# Substitutions in a minibinder against zinc D-Ala-D-Ala carboxypeptidase

An arginine, long and positively charged, follows two glycines and an alanine in a loop of the target, the zinc D-Ala-D-Ala carboxypeptidase of Eubacteriales. This loop is part of the site addressed by an 87-residue helical minibinder. All structures and binding effects here are computed predictions, not measurements.

Target sequence: MQTGAKGASVQKLQQQLAAAGFDPGPADGDFGPRTRRAVEQLQQCCGLKPDGVAGPQTLAALALLLPHQPQPGRRLGPHFAETEFACRCCGLVRVNPRLVHLLEQLREQLGGKPVVINSAYRCAAHNRAVGGARQSQHLPGNAADIAVTGAAPGEVAAAAEKIGFAGVGRYAGFTHVDVRAGGKARWVCT

Starting binder sequence: GLDEDEMDEEDENSAENHLALYFKLSDEEKELVKKIVENFDPEFMKKTMRKIMKKHNLGELDESDLEFMHHKMKRNSKFLKRKMQIE

Computed backbone of the complex, before any changes:
């Protein structure tokens, strides 16, 4: 789907874009400039070419960013199953495929040591309960709190910065990584 | 250097989220949370918050969730004590 497309499929795309946090304008079934810009923003967020064309890779990324039931056995990368990213409260998942892509690179940078996903997607109720920020990157599926056996959280954080994670936070027992839009964030909480 | 912008906003939002939960708790549960904020004993906090989260159907906590909660409550302790009317 692209500029000039019309119909129910475009309206569904517009509804899905809005639900994922990308403003397409009204869900009127007309693929106009605002819908194209929302598709470009989604593509940039997910590490895709921002051509404004809702092709198969773009639609697959959008589907991962919407809350959905994880499929047992579904892999998001060679070393990461979809179920590892599910919310511990509601059991649903949202996951930005760029997060998984960078986690694979991080694993390689750290010598192929297993990366444990301690926490990834948080639904609103769970995020509130753990004291997460109102605009936490865990809410849209952009973040993971990770541990790597045999690497200290600071070593993991330094590697994550080199890999190009936009958000990197170091804690005593884990490292936070995320693929936020709009610039870098670095912090230490130890 | 450390980027401070995200941490300041996260601290305020985190504290408000903890208070929203706190005010929904029973009087007995509130007293347990006050003890957490007064002493920040990590083992007491972990046991207490696991029980509260389970009772209120708010999901299970792993060790990183518990470490994160402990850090945020401790960092925001002066604000939380004031709002919970401790000291």
């Amino acid at each position: 789907m692209q500029t000039g497309a019309k119909g129910a499929s475009v309206q569904k795309l517009q509804q899905q874009l809005a639900a994922a946090g990308f403003d397409p304008g009204p869900a009127d079934g007309d693929f106009g400039p605002r819908t194209r810009r929302a598709v470009e923003q989604l593509q940039q967020c997910c590490g895709l070419k921002p051509d404004g064309v809702a092709g198969p890779q773009t639609l697959a990324a959008l589907a991962l960013l919407l809350p959905h039931q994880p499929q047992p056995g579904r892999r998001l990368g060679p070393h990461f199953a979809e179920t590892e990213f599910a919310c511990r409260c509601c059991g649903l998942v949202r996951v930005n495929p760029r997060l998984v892509h960078l986690l694979e690179q991080l694993r390689e940078q750290l010598g192929g040591k297993p990366v444990v996903i301690n926490s990834a997607y948080r639904c609103a109720a769970h995020n509130r309960a753990v004291g997460g920020a109102r605009q936490s990157q865990h809410l849209p599926g952009n973040a993971a709190d990770i541990a790597v056996t045999g690497a200290a959280p600071g070593e993991v954080a330094a590697a994550a910065e080199k890999i190009g994670f936009a958000g990197v936070g170091r804690y005593a027992g884990f490292t936070h990584v995320d693929v936020r839009a709009g610039g870098k964030a670095r912090w230490v909480c130890t | 250097g450390l980027d401070e912008d995200e941490m300041d906003e996260e601290d305020e939002n985190s504290a408000e989220n903890h208070l929203a939960l706190y005010f929904k708790l029973s009087d007995e549960e509130k007293e347990l949370v006050k003890k957490i904020v007064e002493n920040f004993d990590p083992e007491f906090m972990k046991k207490t918050m696991r029980k509260i989260m389970k009772k209120h159907n708010l999901g299970e906590l792993d060790e990183s969730d518990l470490e994160f909660m402990h850090h945020k409550m401790k960092r925001n302790s002066k604000f939380l004590k004031r709002k919970m009317q401790i000291e």

Each mutant is made from the running best, initially the starting design. Positions up to 87 refer to the binder; higher numbers refer to the target.

## Met53Tyr

Met53, in helix 3 of the binder, rests against target Ala129. Predicted binding after Met53Tyr is worse than that of the running best. The mutant has no reliable bound model, so its contacts are unknown, but a rigid ring may fit poorly where flexible methionine can adapt. Met53 stays.

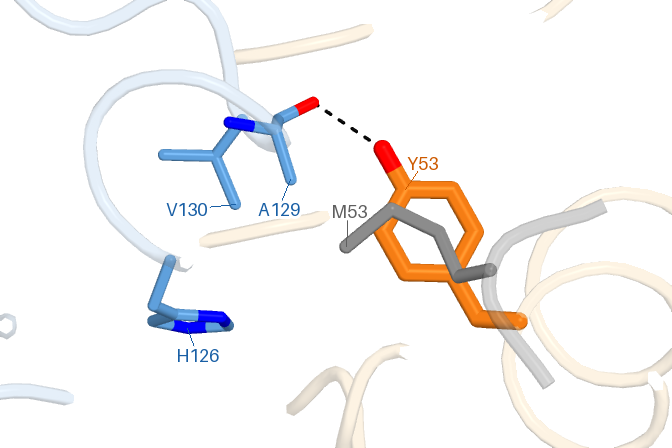
Met53Tyr near target His126, Ala129 and Val130, with the old side chain in gray, the new one in orange and target residues in blue. In every panel, a dashed line is a polar contact in that particular model; the discussion ignores those that don't recur across predictions.

## Ser14Leu/His71Glu

Ser14, in helix 1, touches target Gly131 and hydrogen-bonds to its backbone, while His71, in helix 4, lies against target Cys189. In the prediction, Ser14Leu/His71Glu renders the binder less sticky toward the target. Its placement is uncertain, and the effect of leucine's bulk cannot be separated from that of glutamate's charge. Neither substitution is kept.

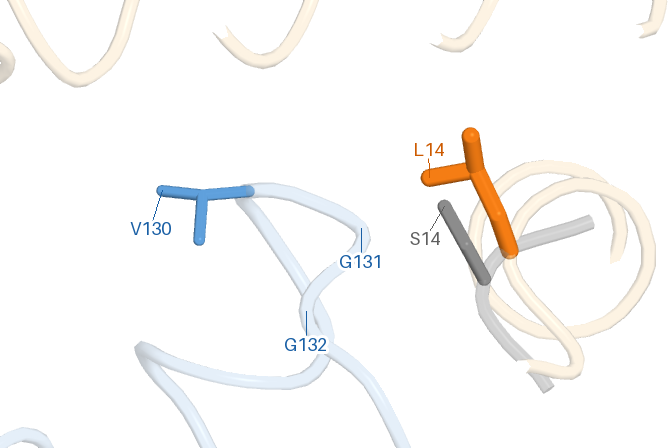
Ser14Leu beside target Val130, Gly131 and Gly132.

## Glu67His

Glu67, in helix 4, hydrogen-bonds to the backbone of target Ala172 and Gly173 and leans on Ala172 and Phe174. The Glu67His variant is predicted to bind the target worse. No dependable bound arrangement emerges, but histidine plausibly cannot reproduce the way a carboxylate accepts hydrogen bonds from neighboring backbone amides. Glu67 remains.

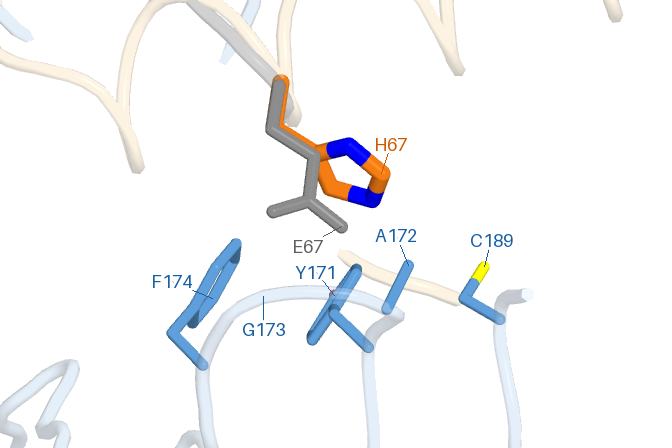
Glu67His with target Tyr171, Ala172, Gly173, Phe174 and Cys189.

## His71Val

Here binder His71, which contacts target Cys189, changes alone. His71Val is expected to leave binding about as it is. The shorter valine only grazes Cys189, suggesting that close packing here contributes little. The running best keeps histidine.

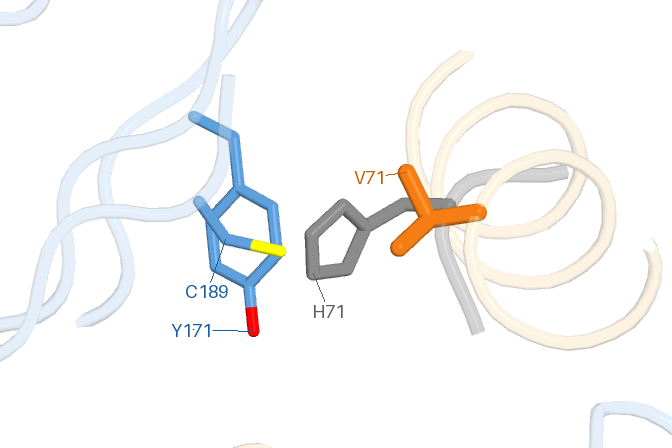
His71Val near target Tyr171 and Cys189.

## Asp62Ser

Asp62, in the loop before helix 4, sits against target Arg88 and Asn118 and forms a salt bridge with the arginine. Where Asp62Ser is made, computed affinity climbs sharply.

Serine still touches both residues but exchanges the salt bridge for a hydrogen bond to the Asn118 backbone. A likely explanation is that a small hydroxyl suits this spot: it can donate a hydrogen bond, which a carboxylate cannot, and it sheds water at lower cost. A salt bridge does not always repay that cost. This mutant becomes the running best.

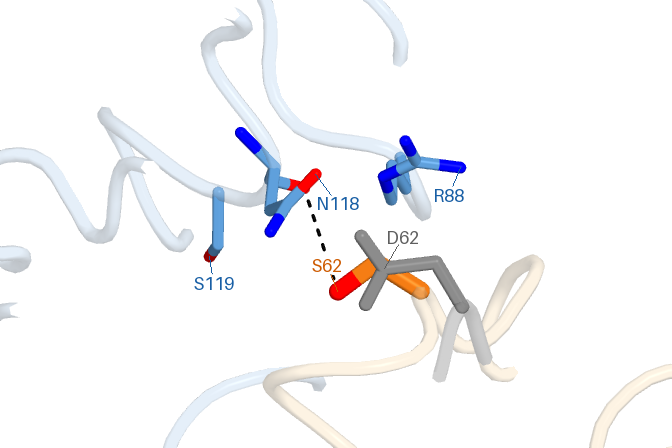
Asp62Ser with target Arg88, Asn118 and Ser119.

## Met69Lys

Met69, in helix 4, makes a hydrophobic contact with target Val130. If you make Met69Lys, predicted binding goes down steeply.

Lysine still meets Val130 and adds a hydrogen bond to the target's Ala129 backbone, and binder Asn17 gains one to the Gly132 backbone. However, Ser14 loses its packing against target Gly131, His18 its hydrogen bond to that glycine, and Glu60 its backbone bond to target Arg88. Placing a charge against a nonpolar surface, together with these losses, probably outweighs the new bonds. Met69 is retained.

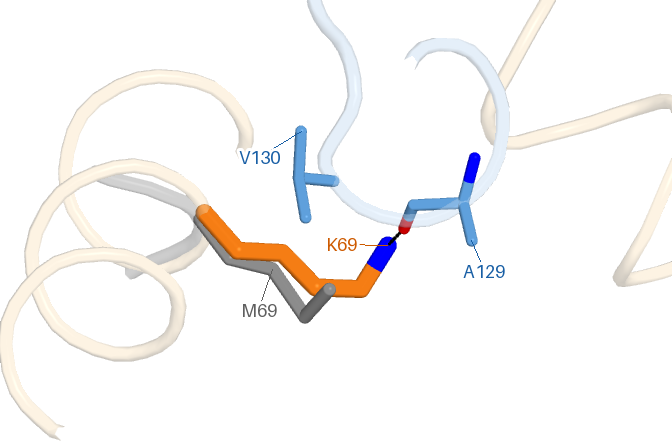
Met69Lys beside target Ala129 and Val130.

## Lys72Leu

Lys72, in helix 4, only brushes target Gly131. Modelled binding after Lys72Leu is worse than that of the running best. Leucine settles more closely against Gly131, so the contacts do not explain the decline. Lys72 stays.

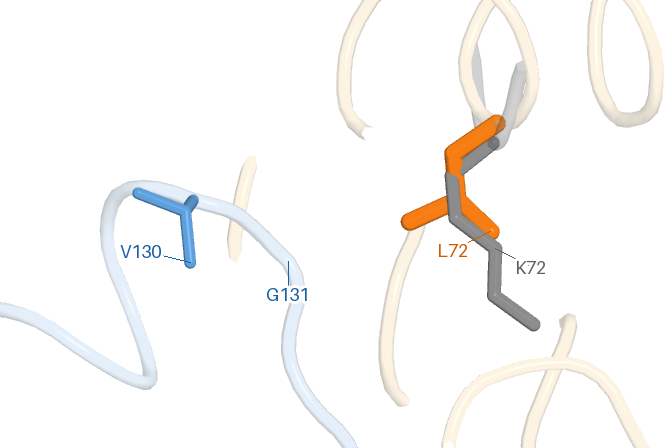
Lys72Leu near target Val130 and Gly131.

## Ser14Ala

Binder Ser14 lies against target Gly131 and hydrogen-bonds to its backbone. In the model, Ser14Ala makes the binder stickier toward the target.

Alanine keeps the packing without the hydrogen bond, while binder Glu10 gains a salt bridge with target Arg134 and a hydrogen bond to its backbone. Alanine favors helices, and it may help helix 1 present Glu10 to the arginine, a benefit that would depend on the surrounding sequence. Ala14 joins Ser62 in the running best.

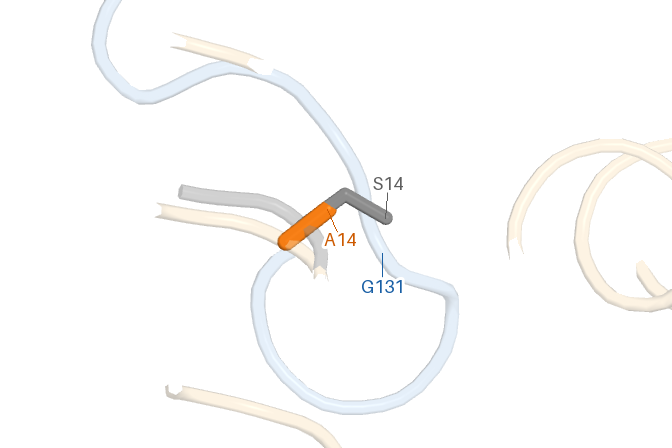
Ser14Ala beside target Gly131.

## Glu67Asn

Binder Glu67 reaches the backbone of target Ala172 and Gly173 with hydrogen bonds and packs against Ala172 and Phe174. The Glu67Asn variant binds far worse, according to the prediction.

Asparagine, shorter and neutral, loses those bonds and makes only glancing contact with Gly173 and Phe174. The salt bridge from binder Glu10 to target Arg134 also disappears. Taken with the histidine mutant, this suggests that the target loop calls for glutamate's reach, its charge or both. The substitution is dropped.

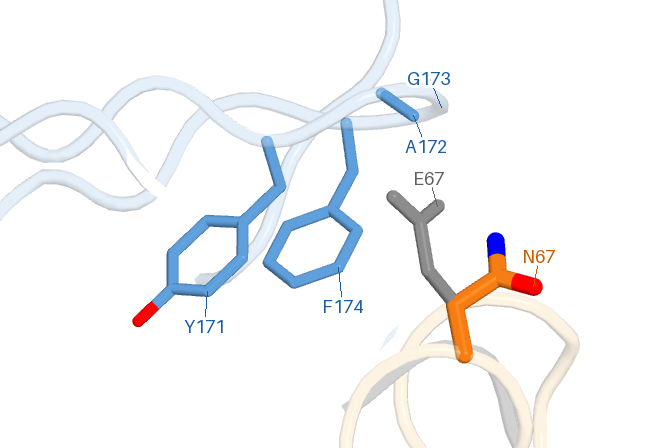
Glu67Asn with target Tyr171, Ala172, Gly173 and Phe174.

## Asn13Glu/Glu60Ser

In the running best, Asn13 of helix 1 touches and hydrogen-bonds to target Arg134, and loop residue Glu60 pairs backbone to backbone with target Arg88. Asn13Glu/Glu60Ser is expected to improve binding.

Glu13 lies against Arg134, forms a salt bridge with it and hydrogen-bonds to its backbone. Ser60 keeps the backbone pairing and adds a hydrogen bond to Arg88. Meanwhile binder Glu10 gives up its bonds to Arg134, and binder Leu58 its packing against Ala129. Glu13 may be better placed than Glu10 to engage the arginine, but either substitution could account for the gain. Both are carried forward.

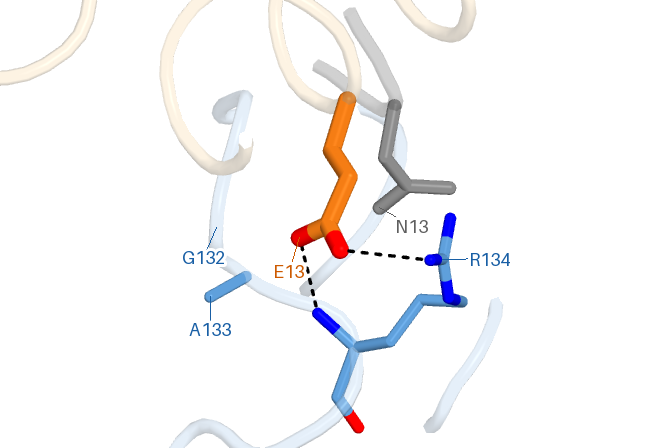
Asn13Glu with target Gly132, Ala133 and Arg134.

## His18Phe

His18, in helix 1, now simply rests on target Gly131. Where His18Phe is made, predicted affinity is roughly preserved. Phenylalanine finds no lasting contact with the target, while binder Leu58 regains its contact with Ala129. Either the histidine contributes little or the changes offset each other. His18 stays.

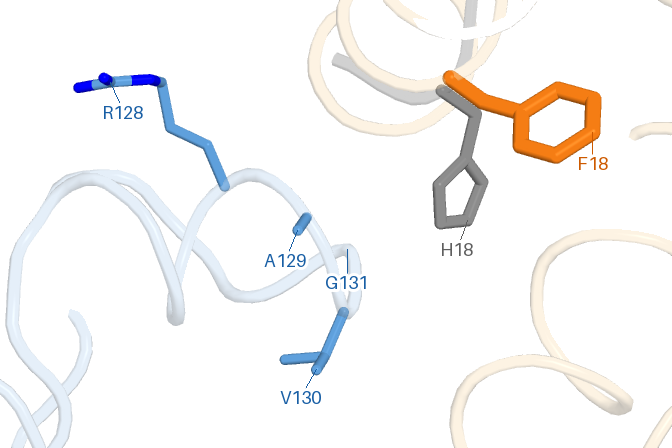
His18Phe near target Arg128, Ala129, Val130 and Gly131.

## Glu12Arg

Glu12, in helix 1, has no persistent contact with the target. If you make Glu12Arg, computed binding more or less stays put. Arginine finds no partner on the target either, which probably explains why even a charge reversal is tolerated. The running best is unchanged.

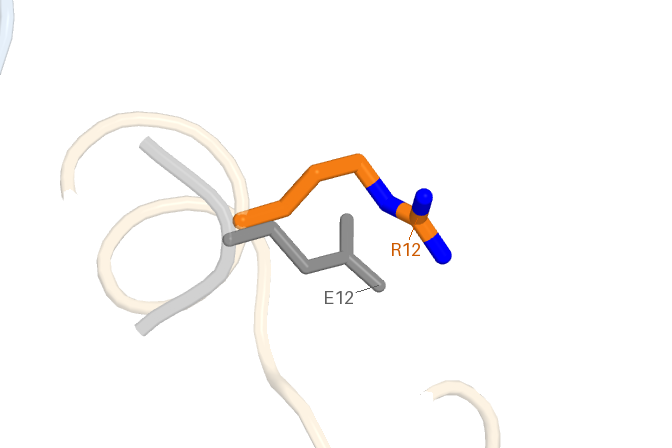
Glu12Arg, with no target residue close enough to be drawn.

## Ser62His

Binder Ser62 nestles against target Arg88 and Asn118, hydrogen-bonding to the latter's backbone. Predicted binding after Ser62His falls below that of the running best.

Histidine touches both residues but bonds to the Asn118 side chain instead. Binder Ser60 loses its added hydrogen bond to Arg88, and binder Asp65 its contact with Val130. The larger ring may push its neighbors out of position. Serine is kept.

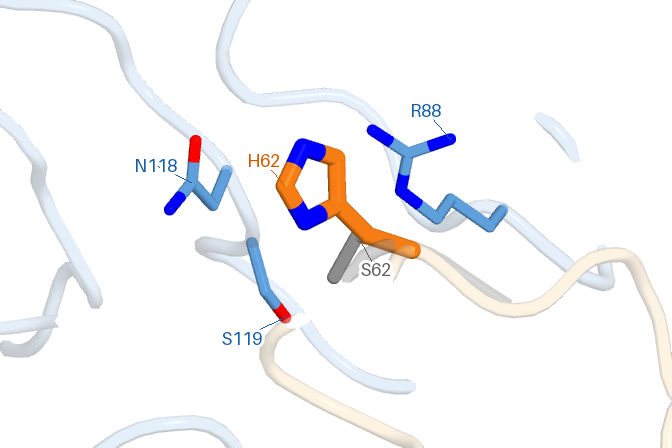
Ser62His with target Arg88, Asn118 and Ser119.

## Ala14Ser/Gln85Gly

Binder Ala14 touches target Gly131, whereas Gln85, near the binder's C terminus, makes no regular contact. The Ala14Ser/Gln85Gly variant is predicted to bind about as well as the running best.

Serine recovers its hydrogen bond to the Gly131 backbone, and Gly85 remains unengaged. Binder Glu16 gains a salt bridge with target Arg134, while Asn17 and His18 bond to the target backbone at Gly132 and Val130, respectively. These additions bring no clear net gain. Alanine's earlier advantage may have faded now that Glu13 holds the arginine, although Gln85Gly clouds the comparison. Neither substitution is adopted.

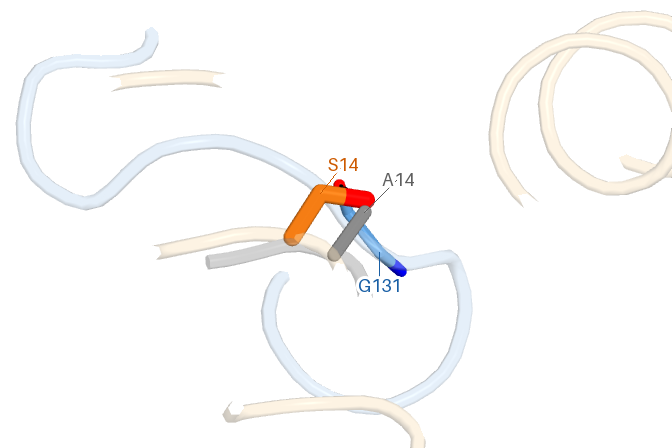
Ala14Ser beside target Gly131.

## Ala14Leu

Binder Ala14, with only a methyl side chain, sits against target Gly131. Ala14Leu is expected to weaken binding.

Leucine contacts target Arg134 instead. Binder Glu10 loses its packing against Ala133, and Glu13 its hydrogen bond to the Arg134 backbone. The glycine loop probably allows a close approach that a bulky residue obstructs, consistent with the earlier double mutant containing Leu14. Alanine remains.

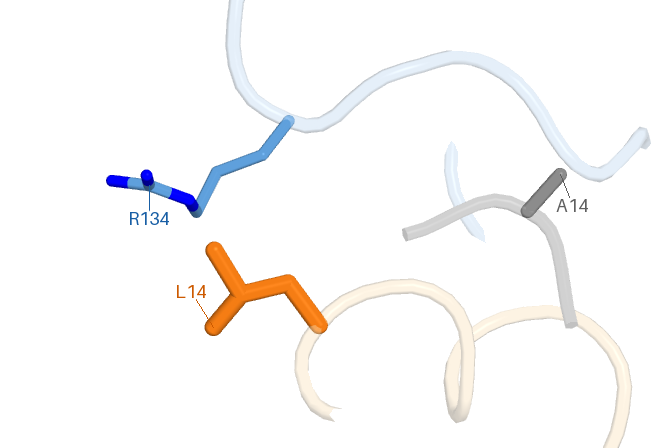
Ala14Leu near target Arg134, with the old binder laid onto the new pose.

## The overall best design and what the target favors

The overall best is Asn13Glu/Ser14Ala/Glu60Ser/Asp62Ser. It is predicted to bind far better than the starting design, and its interface is modelled with confidence.

Final binder sequence: GLDEDEMDEEDEEAAENHLALYFKLSDEEKELVKKIVENFDPEFMKKTMRKIMKKHNLGSLSESDLEFMHHKMKRNSKFLKRKMQIE

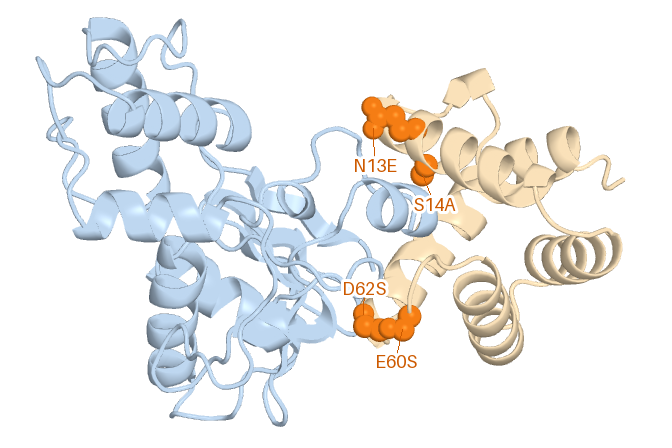
The whole final complex, with the target in pale blue, the binder in pale orange and side chains that differ from the start as orange spheres.

The predictions most strongly favor polar side chains matched to the target's backbone: a small, neutral serine at binder position 62 against Asn118, and glutamate at 67 reaching Ala172 and Gly173. They also favor a small residue at 14 against target Gly131 and, as a pair, Glu13 and Ser60 facing target Arg134 and Arg88.

Flexible, nonpolar methionines are preferred at 53 and 69, over target Ala129 and Val130. Binder Phe68 spans target Val130, Gly131, Gly132 and Tyr171, though no mutant tests its importance. Positions 12, 18 and 71 tolerate the single substitutions tried.

The predictions disfavor bulk at 14 or 62, aspartate at 62, tyrosine at 53, histidine or asparagine at 67, lysine at 69 and leucine at 72. On this target, a new contact is best judged together with what it displaces elsewhere in the interface.